The target is a GntR family transcriptional regulator from Lachnospiraceae, and the sequence used here may represent just one of its domains.

Target sequence: MLIEIDYRDKRPLYEQISGKIEELILCGVISADEALPSVRSLAMDLSINPNTIQKAYDALEQRGLCYSVTGRGRFAASADEVLPAKKREILDELDAVVDKAAKIGMTSAELIDRVSKKMTT

The starting design, a helical minibinder of 67 residues: NEFRFKILAFDLILKYQFLPLEEQERHIRKGYREIYARIRGTASKKELRQLKAVFEKALRLIKKRAQ

Backbone model:
């Protein structure tokens, strides 16, 4: 199985699956308007309950990462349309982390050094 | 199988994304060769074409990101 359950990841399985698909769409490995595999096909490929795949696809659609066409299936949304909102979301999370760090006296130099190290390895 | 190839290609892009472009390309091409060698004896011609297409797209994506 290509997607491994991460026991440290406490999210429901359907959220782990929808997150992986989101990453593929946002990075461009799944192109805009590309047909997603059917629920049955993906469930077989990943050895996962079809209901879990359905729930993952529903979550993706709720977030605008895919869309349905009656009688045709589900299709990936354009990364260009969703990336700005995703970037704002990530920056908001970063702000929250910086606030926590400041409360315990961590310096901007410490934070910048950590970011630089993470993004070079 | 095509979806699995996409996951494998993405994992390589992610793992090496902060290296110079030529190093990223080298790793992605190496990953392709390793998977091809592993499956060539049992994979269909369709599956081998899909593997190649996925990895060629991955190479185009990293080049576009570098621009």
């Amino acid at each position: 199985m290509l997607i491994e359950i991460d026991y440290r990841d406490k999210r429901p399985l359907y959220e782990q699956i929808s997150g992986k698909i989101e990453e593929l769409i946002l990075c461009g490995v799944i192109s805009a308007d590309e047909a997603l595999p059917s629920v049955r096909s993906l469930a077989m490929d990943l050895s996962i309950n079809p209901n879990t795949i359905q729930k993952a696809y529903d979550a993706l659609e709720q977030r605008g990462l895919c869309y349905s066409v009656t009688g045709r299936g589900r299709f990936a949304a354009s990364a260009d349309e969703v990336l700005p909102a995703k970037k704002r979301e990530i920056l908001d999370e970063l702000d929250a982390v910086v606030d926590k760090a400041a409360k315990i006296g961590m310096t901007s130099a410490e934070l910048i050094d950590r970011v630089s190290k993470k993004m070079t390895t | 199988n095509e979806f699995r190839f996409k996951i494998l290609a993405f994992d390589l892009i992610l793992k090496y994304q902060f290296l110079p472009l030529e190093e990223q390309e080298r790793h992605i091409r190496k990953g392709y060769r390793e998977i091809y060698a592993r499956i060539r004896g049992t994979a269909s011609k369709k599956e081998l074409r899909q593997l190649k297409a996925v990895f060629e797209k991955a190479l185009r994506l990293i080049k576009k990101r570098a621009q």

The site on the target centres on a helix bearing Lys20, Ile21, Glu23, Leu24 and Cys27, and on the following loop, from Gly28 to Glu34. It also takes in Leu42, Asp45 and Leu46 on another helix, and residues at both ends of the chain. The binder meets this surface mainly through its first and third helices. All structures and binding effects described here come from computation rather than experiment. Each variant makes one replacement in the best design so far and is compared with it.

## Variant 1: F3Q

In the binder's first helix, Phe3 rests against the target's Ile21, Leu24, Pro37 and Leu42. With F3Q, computed binding goes down sharply, and no reliable binding arrangement emerges. A polar amide is probably a poor substitute for an aromatic ring on this hydrophobic patch.

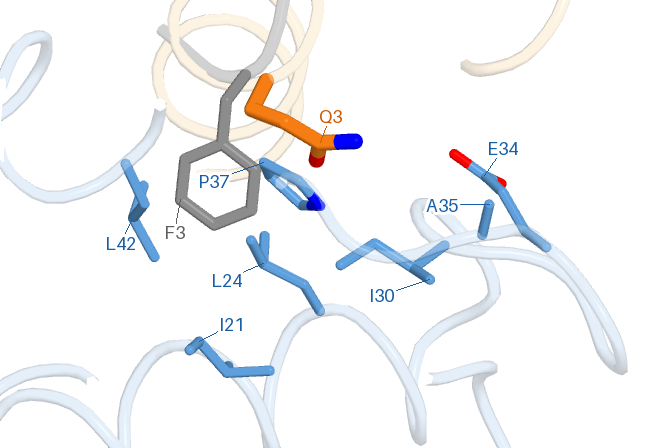
F3Q overlaid on the earlier design's pose, with the old side chain gray, the new one orange and target residues, including Ile21, Leu24, Pro37 and Leu42, blue. These views use one predicted model apiece and draw its polar contacts as dashes; some don't hold up in repeat predictions, and the text doesn't count them.

## Variant 2: F3H

F3H offers a different ring to the same hydrophobic patch. Predicted affinity is far lower, and again the binder cannot be placed with confidence. Histidine is smaller and more polar than phenylalanine, so the two replacements together suggest that nonpolar bulk matters here.

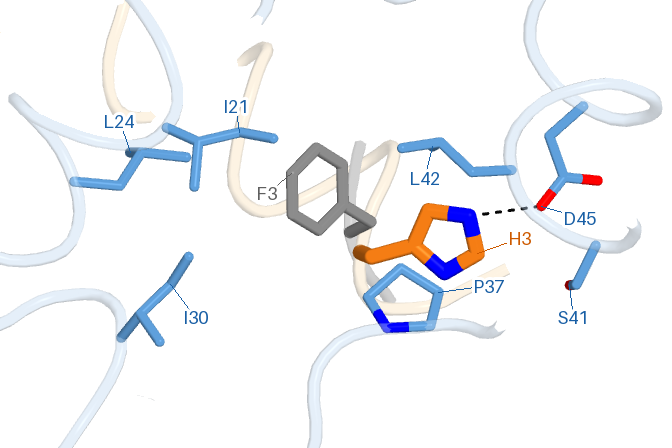
F3H among target residues including Ile21, Leu24, Pro37 and Leu42.

## Variant 3: K57F

Lys57, in the binder's third helix, hydrogen bonds to the target's Ser31 and Val29 backbone and forms a salt bridge with Glu34. K57F is predicted to diminish binding greatly, leaving no dependable model of the complex. Phenylalanine's side chain can make none of these polar bonds, and its bulk may crowd the loop.

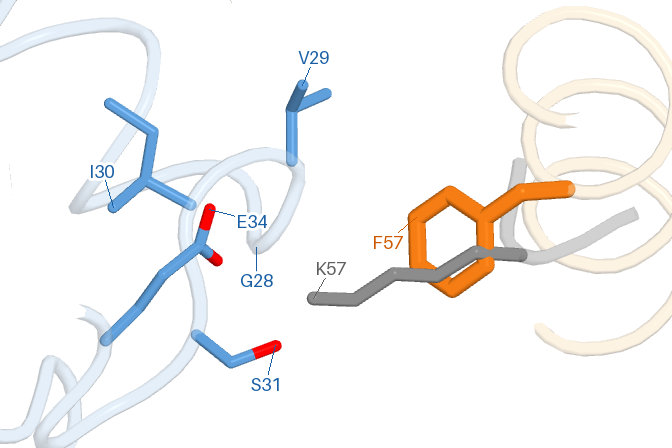
K57F beside the target's Gly28, Val29, Ile30, Ser31 and Glu34.

## Variant 4: L61I

One turn further along, the binder's Leu61 lies against the target's Gly28 and Val29. With L61I, the modelled interface improves. Isoleucine keeps both contacts, and the binder's Lys57 now also packs against Val29. Branching nearer the backbone may fit this loop more snugly. The replacement is carried forward.

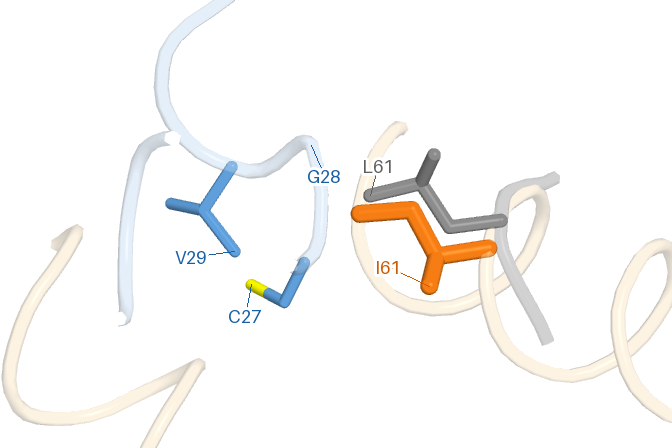
L61I with the target's Cys27, Gly28 and Val29.

## Variant 5: I7V

I7V trims one carbon from the binder's Ile7, a first-helix residue touching the target's Ile3 and Lys20. Computed binding goes up, and this becomes the best design so far. Valine stays against Lys20 but loses Ile3. The contacts alone do not explain the gain, though a smaller side chain might let the helix settle more comfortably.

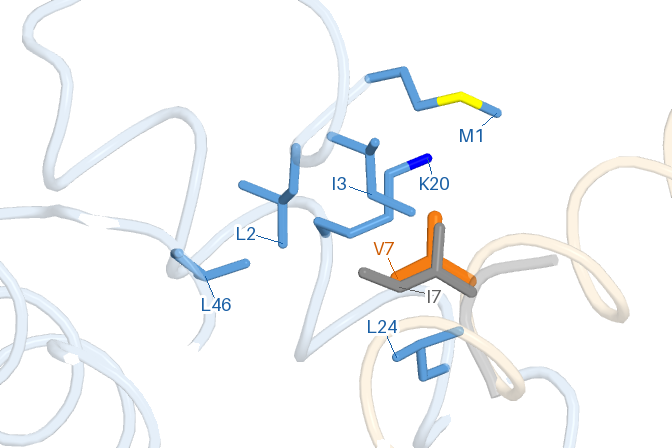
I7V amid target residues including Leu2, Ile3, Lys20 and Leu24.

## Variant 6: R65H

Near the end of the binder's third helix, Arg65 only grazes the target's Cys27. With R65H, predicted affinity is lower. Histidine makes the same marginal contact, so the cause is unclear; the loss of positive charge or of helix stability may contribute.

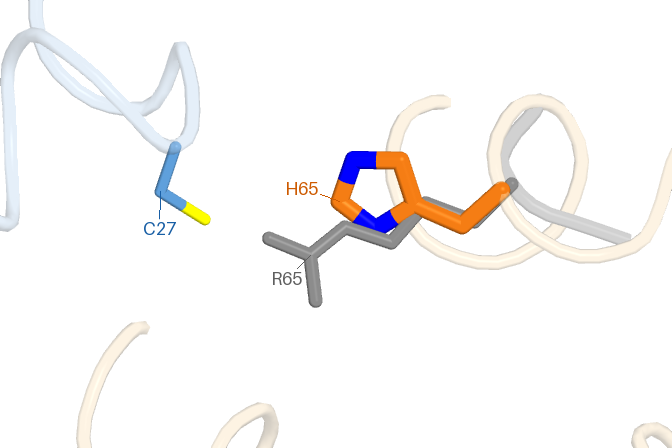
R65H near the target's Cys27.

## Variant 7: K6L

K6L replaces Lys6 of the binder's first helix, which lies on the target's Val29 and forms a salt bridge with Glu34. The modelled interface deteriorates severely. Leucine touches Val29 and Ile30, and the binder's Val7 reaches the target's Ile3, but the salt bridge is gone. Extra nonpolar contact apparently cannot make up for leaving Glu34 without this partner.

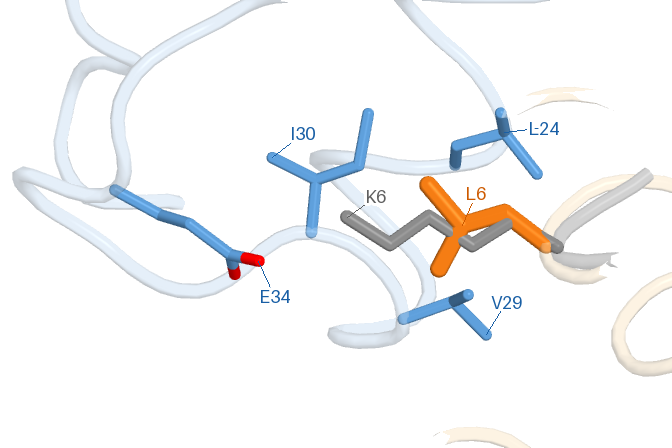
K6L with the target's Leu24, Val29, Ile30 and Glu34.

## Variant 8: R4Y

Also in the first helix, the binder's Arg4 hydrogen bonds to the backbone of the target's Asp45. R4Y is predicted to diminish binding. Tyrosine gives up that bond and merely brushes the target's Met1 and Ile3, probably because its rigid ring cannot follow the path of a flexible arginine.

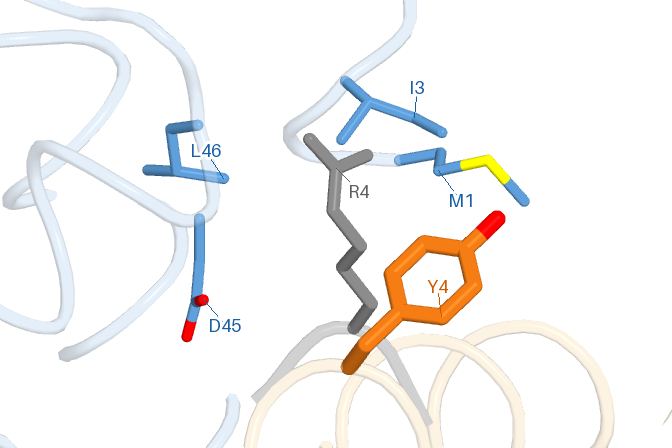
R4Y with the target's Met1, Ile3, Asp45 and Leu46.

## Variant 9: I13R

I13R puts a long, charged side chain in place of the binder's Ile13, which contacts the target's Cys27 from the first helix. Computed binding goes down steeply, and the binder's position becomes uncertain. The largely nonpolar cysteine likely suits a compact hydrophobic neighbour better than a charge that is costly to bury.

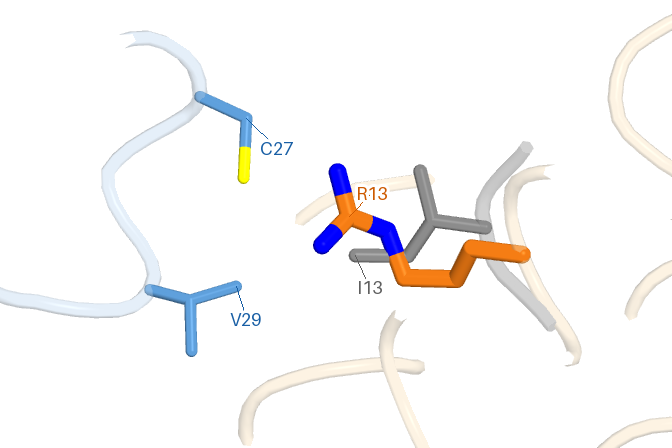
I13R beside the target's Cys27 and Val29.

## Variant 10: N1S

The binder's Asn1, just ahead of the first helix, touches and hydrogen bonds to the target's Asp45. N1S is predicted to boost binding. Serine preserves the hydrogen bond, while the binder's Arg4 gains both packing and a salt bridge with Asp45. The shorter side chain plausibly makes room for that pairing. N1S joins L61I and I7V in the best design so far.

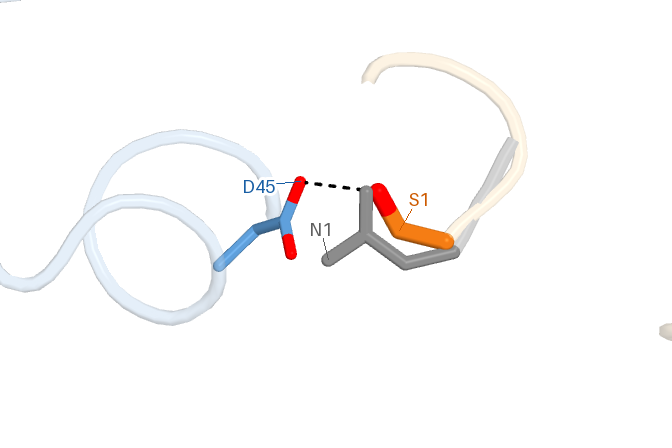
N1S next to the target's Asp45.

## Variant 11: I35E

I35E falls in the binder's second helix, where Ile35 has no persistent contact with the target. Predicted affinity is essentially unchanged. Glutamate makes no lasting contact either, which probably explains why so different a side chain is tolerated. The replacement is not kept.

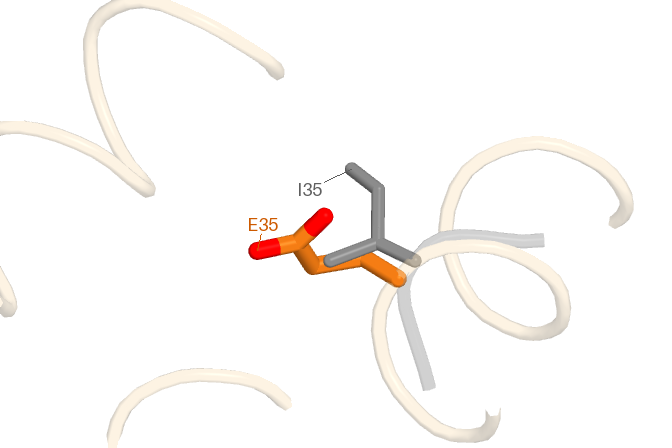
I35E, with no target residue near enough to be drawn.

## Variant 12: I61E

In the best design so far, the binder's Ile61 covers the target's Cys27, Gly28 and Val29. With I61E, the modelled interface deteriorates markedly. Glutamate retains only Gly28; in addition, the binder's Ile13 parts from Cys27, and its Lys57 loses the hydrogen bond to the Val29 backbone. A charge on this uncharged surface seems to unsettle the neighbouring contacts too.

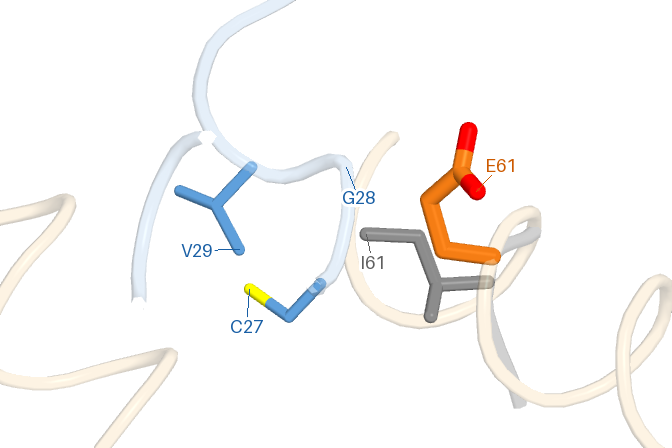
I61E with the target's Cys27, Gly28 and Val29.

## Variant 13: K6S

K6S returns to the binder's Lys6, the partner of the target's Val29 and Glu34. Computed binding goes down. Serine only skims the target's Leu24 and Val29 and forms no salt bridge, although the binder's Leu8 picks up the target's Leu2. Both replacements at position 6 point to the value of the charge pair, with serine perhaps costing less than leucine because it is polar.

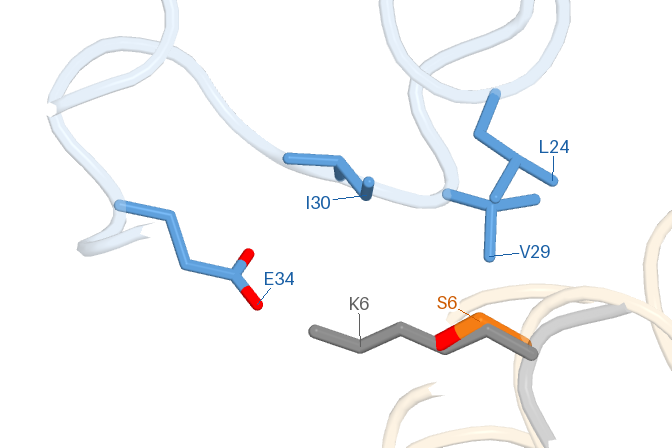
K6S with the target's Leu24, Val29, Ile30 and Glu34.

## Variant 14: K57Q

K57Q removes the charge from the binder's Lys57, which engages the target's Val29, Ser31 and Glu34. Computed binding stays about level. Glutamine trades those contacts for a hydrogen bond to the target's Gly28 backbone. Set beside K57F, this suggests that a flexible hydrogen bond donor matters more here than the charge itself. The best design so far keeps lysine.

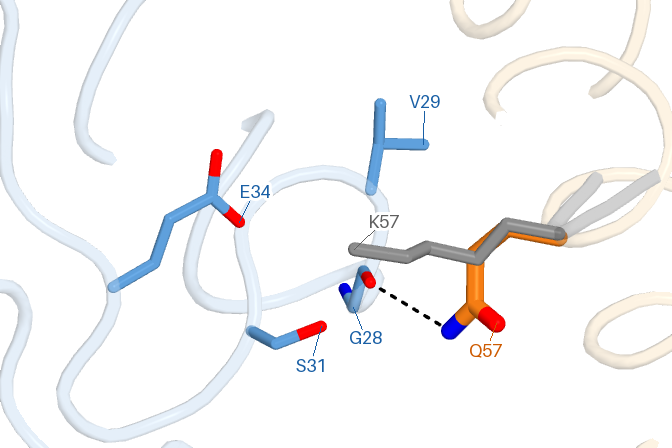
K57Q beside the target's Gly28, Val29, Ser31 and Glu34.

## Variant 15: D11M

Asp11, in the binder's first helix, forms a salt bridge with the target's Lys20. With D11M, predicted affinity is much lower, and no convincing bound arrangement is found. Methionine offers the lysine no opposing charge, so this pair is probably an important anchor.

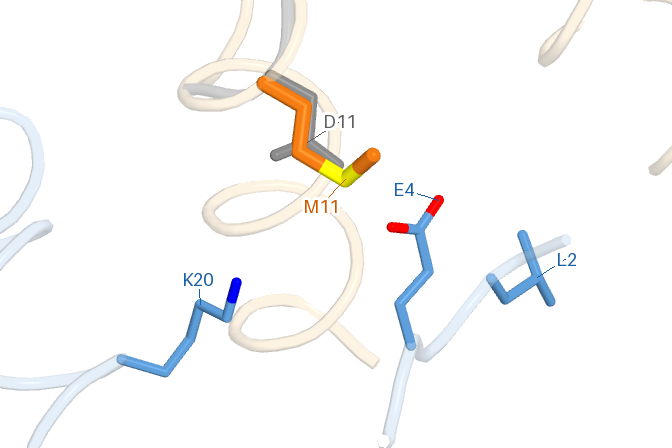
D11M near the target's Leu2, Glu4 and Lys20.

## Variant 16: R65L

R65L places a hydrophobic residue where the binder's Arg65 lightly touches the target's Cys27. The modelled interface deteriorates. Leucine has no consistent target contact, and the binder's Ile61 loses Cys27. Since leucine forms helices well, helix stability is an unlikely common explanation for this result and R65H; arginine's charge or length may help indirectly.

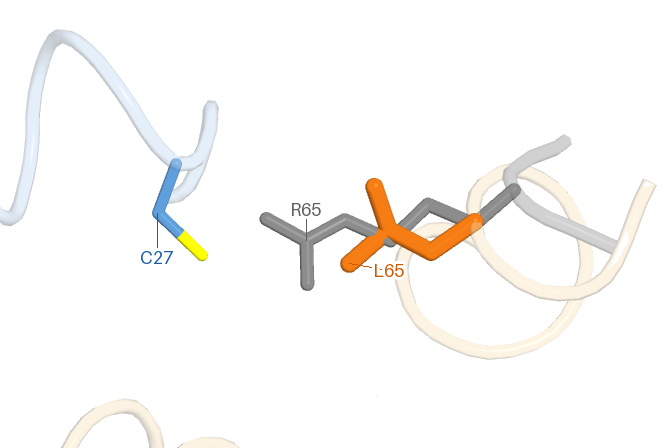
R65L near the target's Cys27.

## Variant 17: I61P

I61P introduces proline into the binder's third helix, where Ile61 meets the target's Cys27, Gly28 and Val29. The replacement is predicted to diminish binding drastically, and the complex cannot be modelled with confidence. Proline lacks the backbone amide hydrogen used in helical bonding and probably distorts the segment facing the target loop.

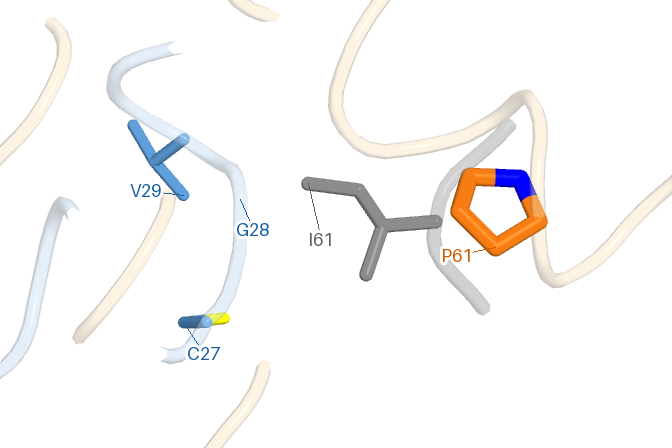
I61P overlaid on the earlier design's pose, with the target's Cys27, Gly28 and Val29.

## What the target favors

The best design overall is variant 10, which combines N1S, I7V and L61I. Its predicted affinity is far higher than that of the starting design, and its interface is modelled with confidence.

Final sequence: SEFRFKVLAFDLILKYQFLPLEEQERHIRKGYREIYARIRGTASKKELRQLKAVFEKALRIIKKRAQ

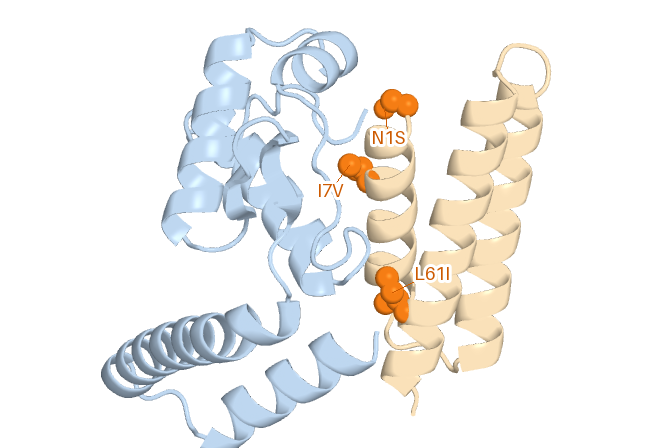
The whole final complex, with the target pale blue, the binder pale orange and the side chains that differ from the start as orange spheres.

The predictions favor a binder whose first helix presents a hydrophobic face. A large nonpolar ring suits position 3, where phenylalanine in the final model meets the target's Ile3, Ile21, Leu24, Leu42 and Leu46. Compact, branched side chains suit the other tested packing positions: valine at 7 against the target's Leu2 and Lys20, isoleucine at 13 against Cys27, and, from the third helix, isoleucine at 61 across Cys27 to Val29. The binder's Phe10 also lies on the target's Glu23, Leu24 and Cys27, and its Phe18 on Met119 and Thr120, although no variant tests either.

Around this core, the predictions favor complementary charges, pairing the binder's Lys6, Asp11 and Arg4 with the target's Glu34, Lys20 and Asp45, respectively. A small hydrogen bonding residue at position 1 appears to help the last pair form. Position 57 accepts lysine or glutamine, either of which can bond to the target loop, and arginine is preferred at 65 for reasons the contacts leave open.

The models argue against polar or charged residues at binder positions 3, 13 and 61, proline at 61, aromatic rings at 4 and 57, and loss of the charges at 6 and 11. What they favor is modest adjustment of side-chain size and shape that preserves both the hydrophobic core and the salt bridges around it.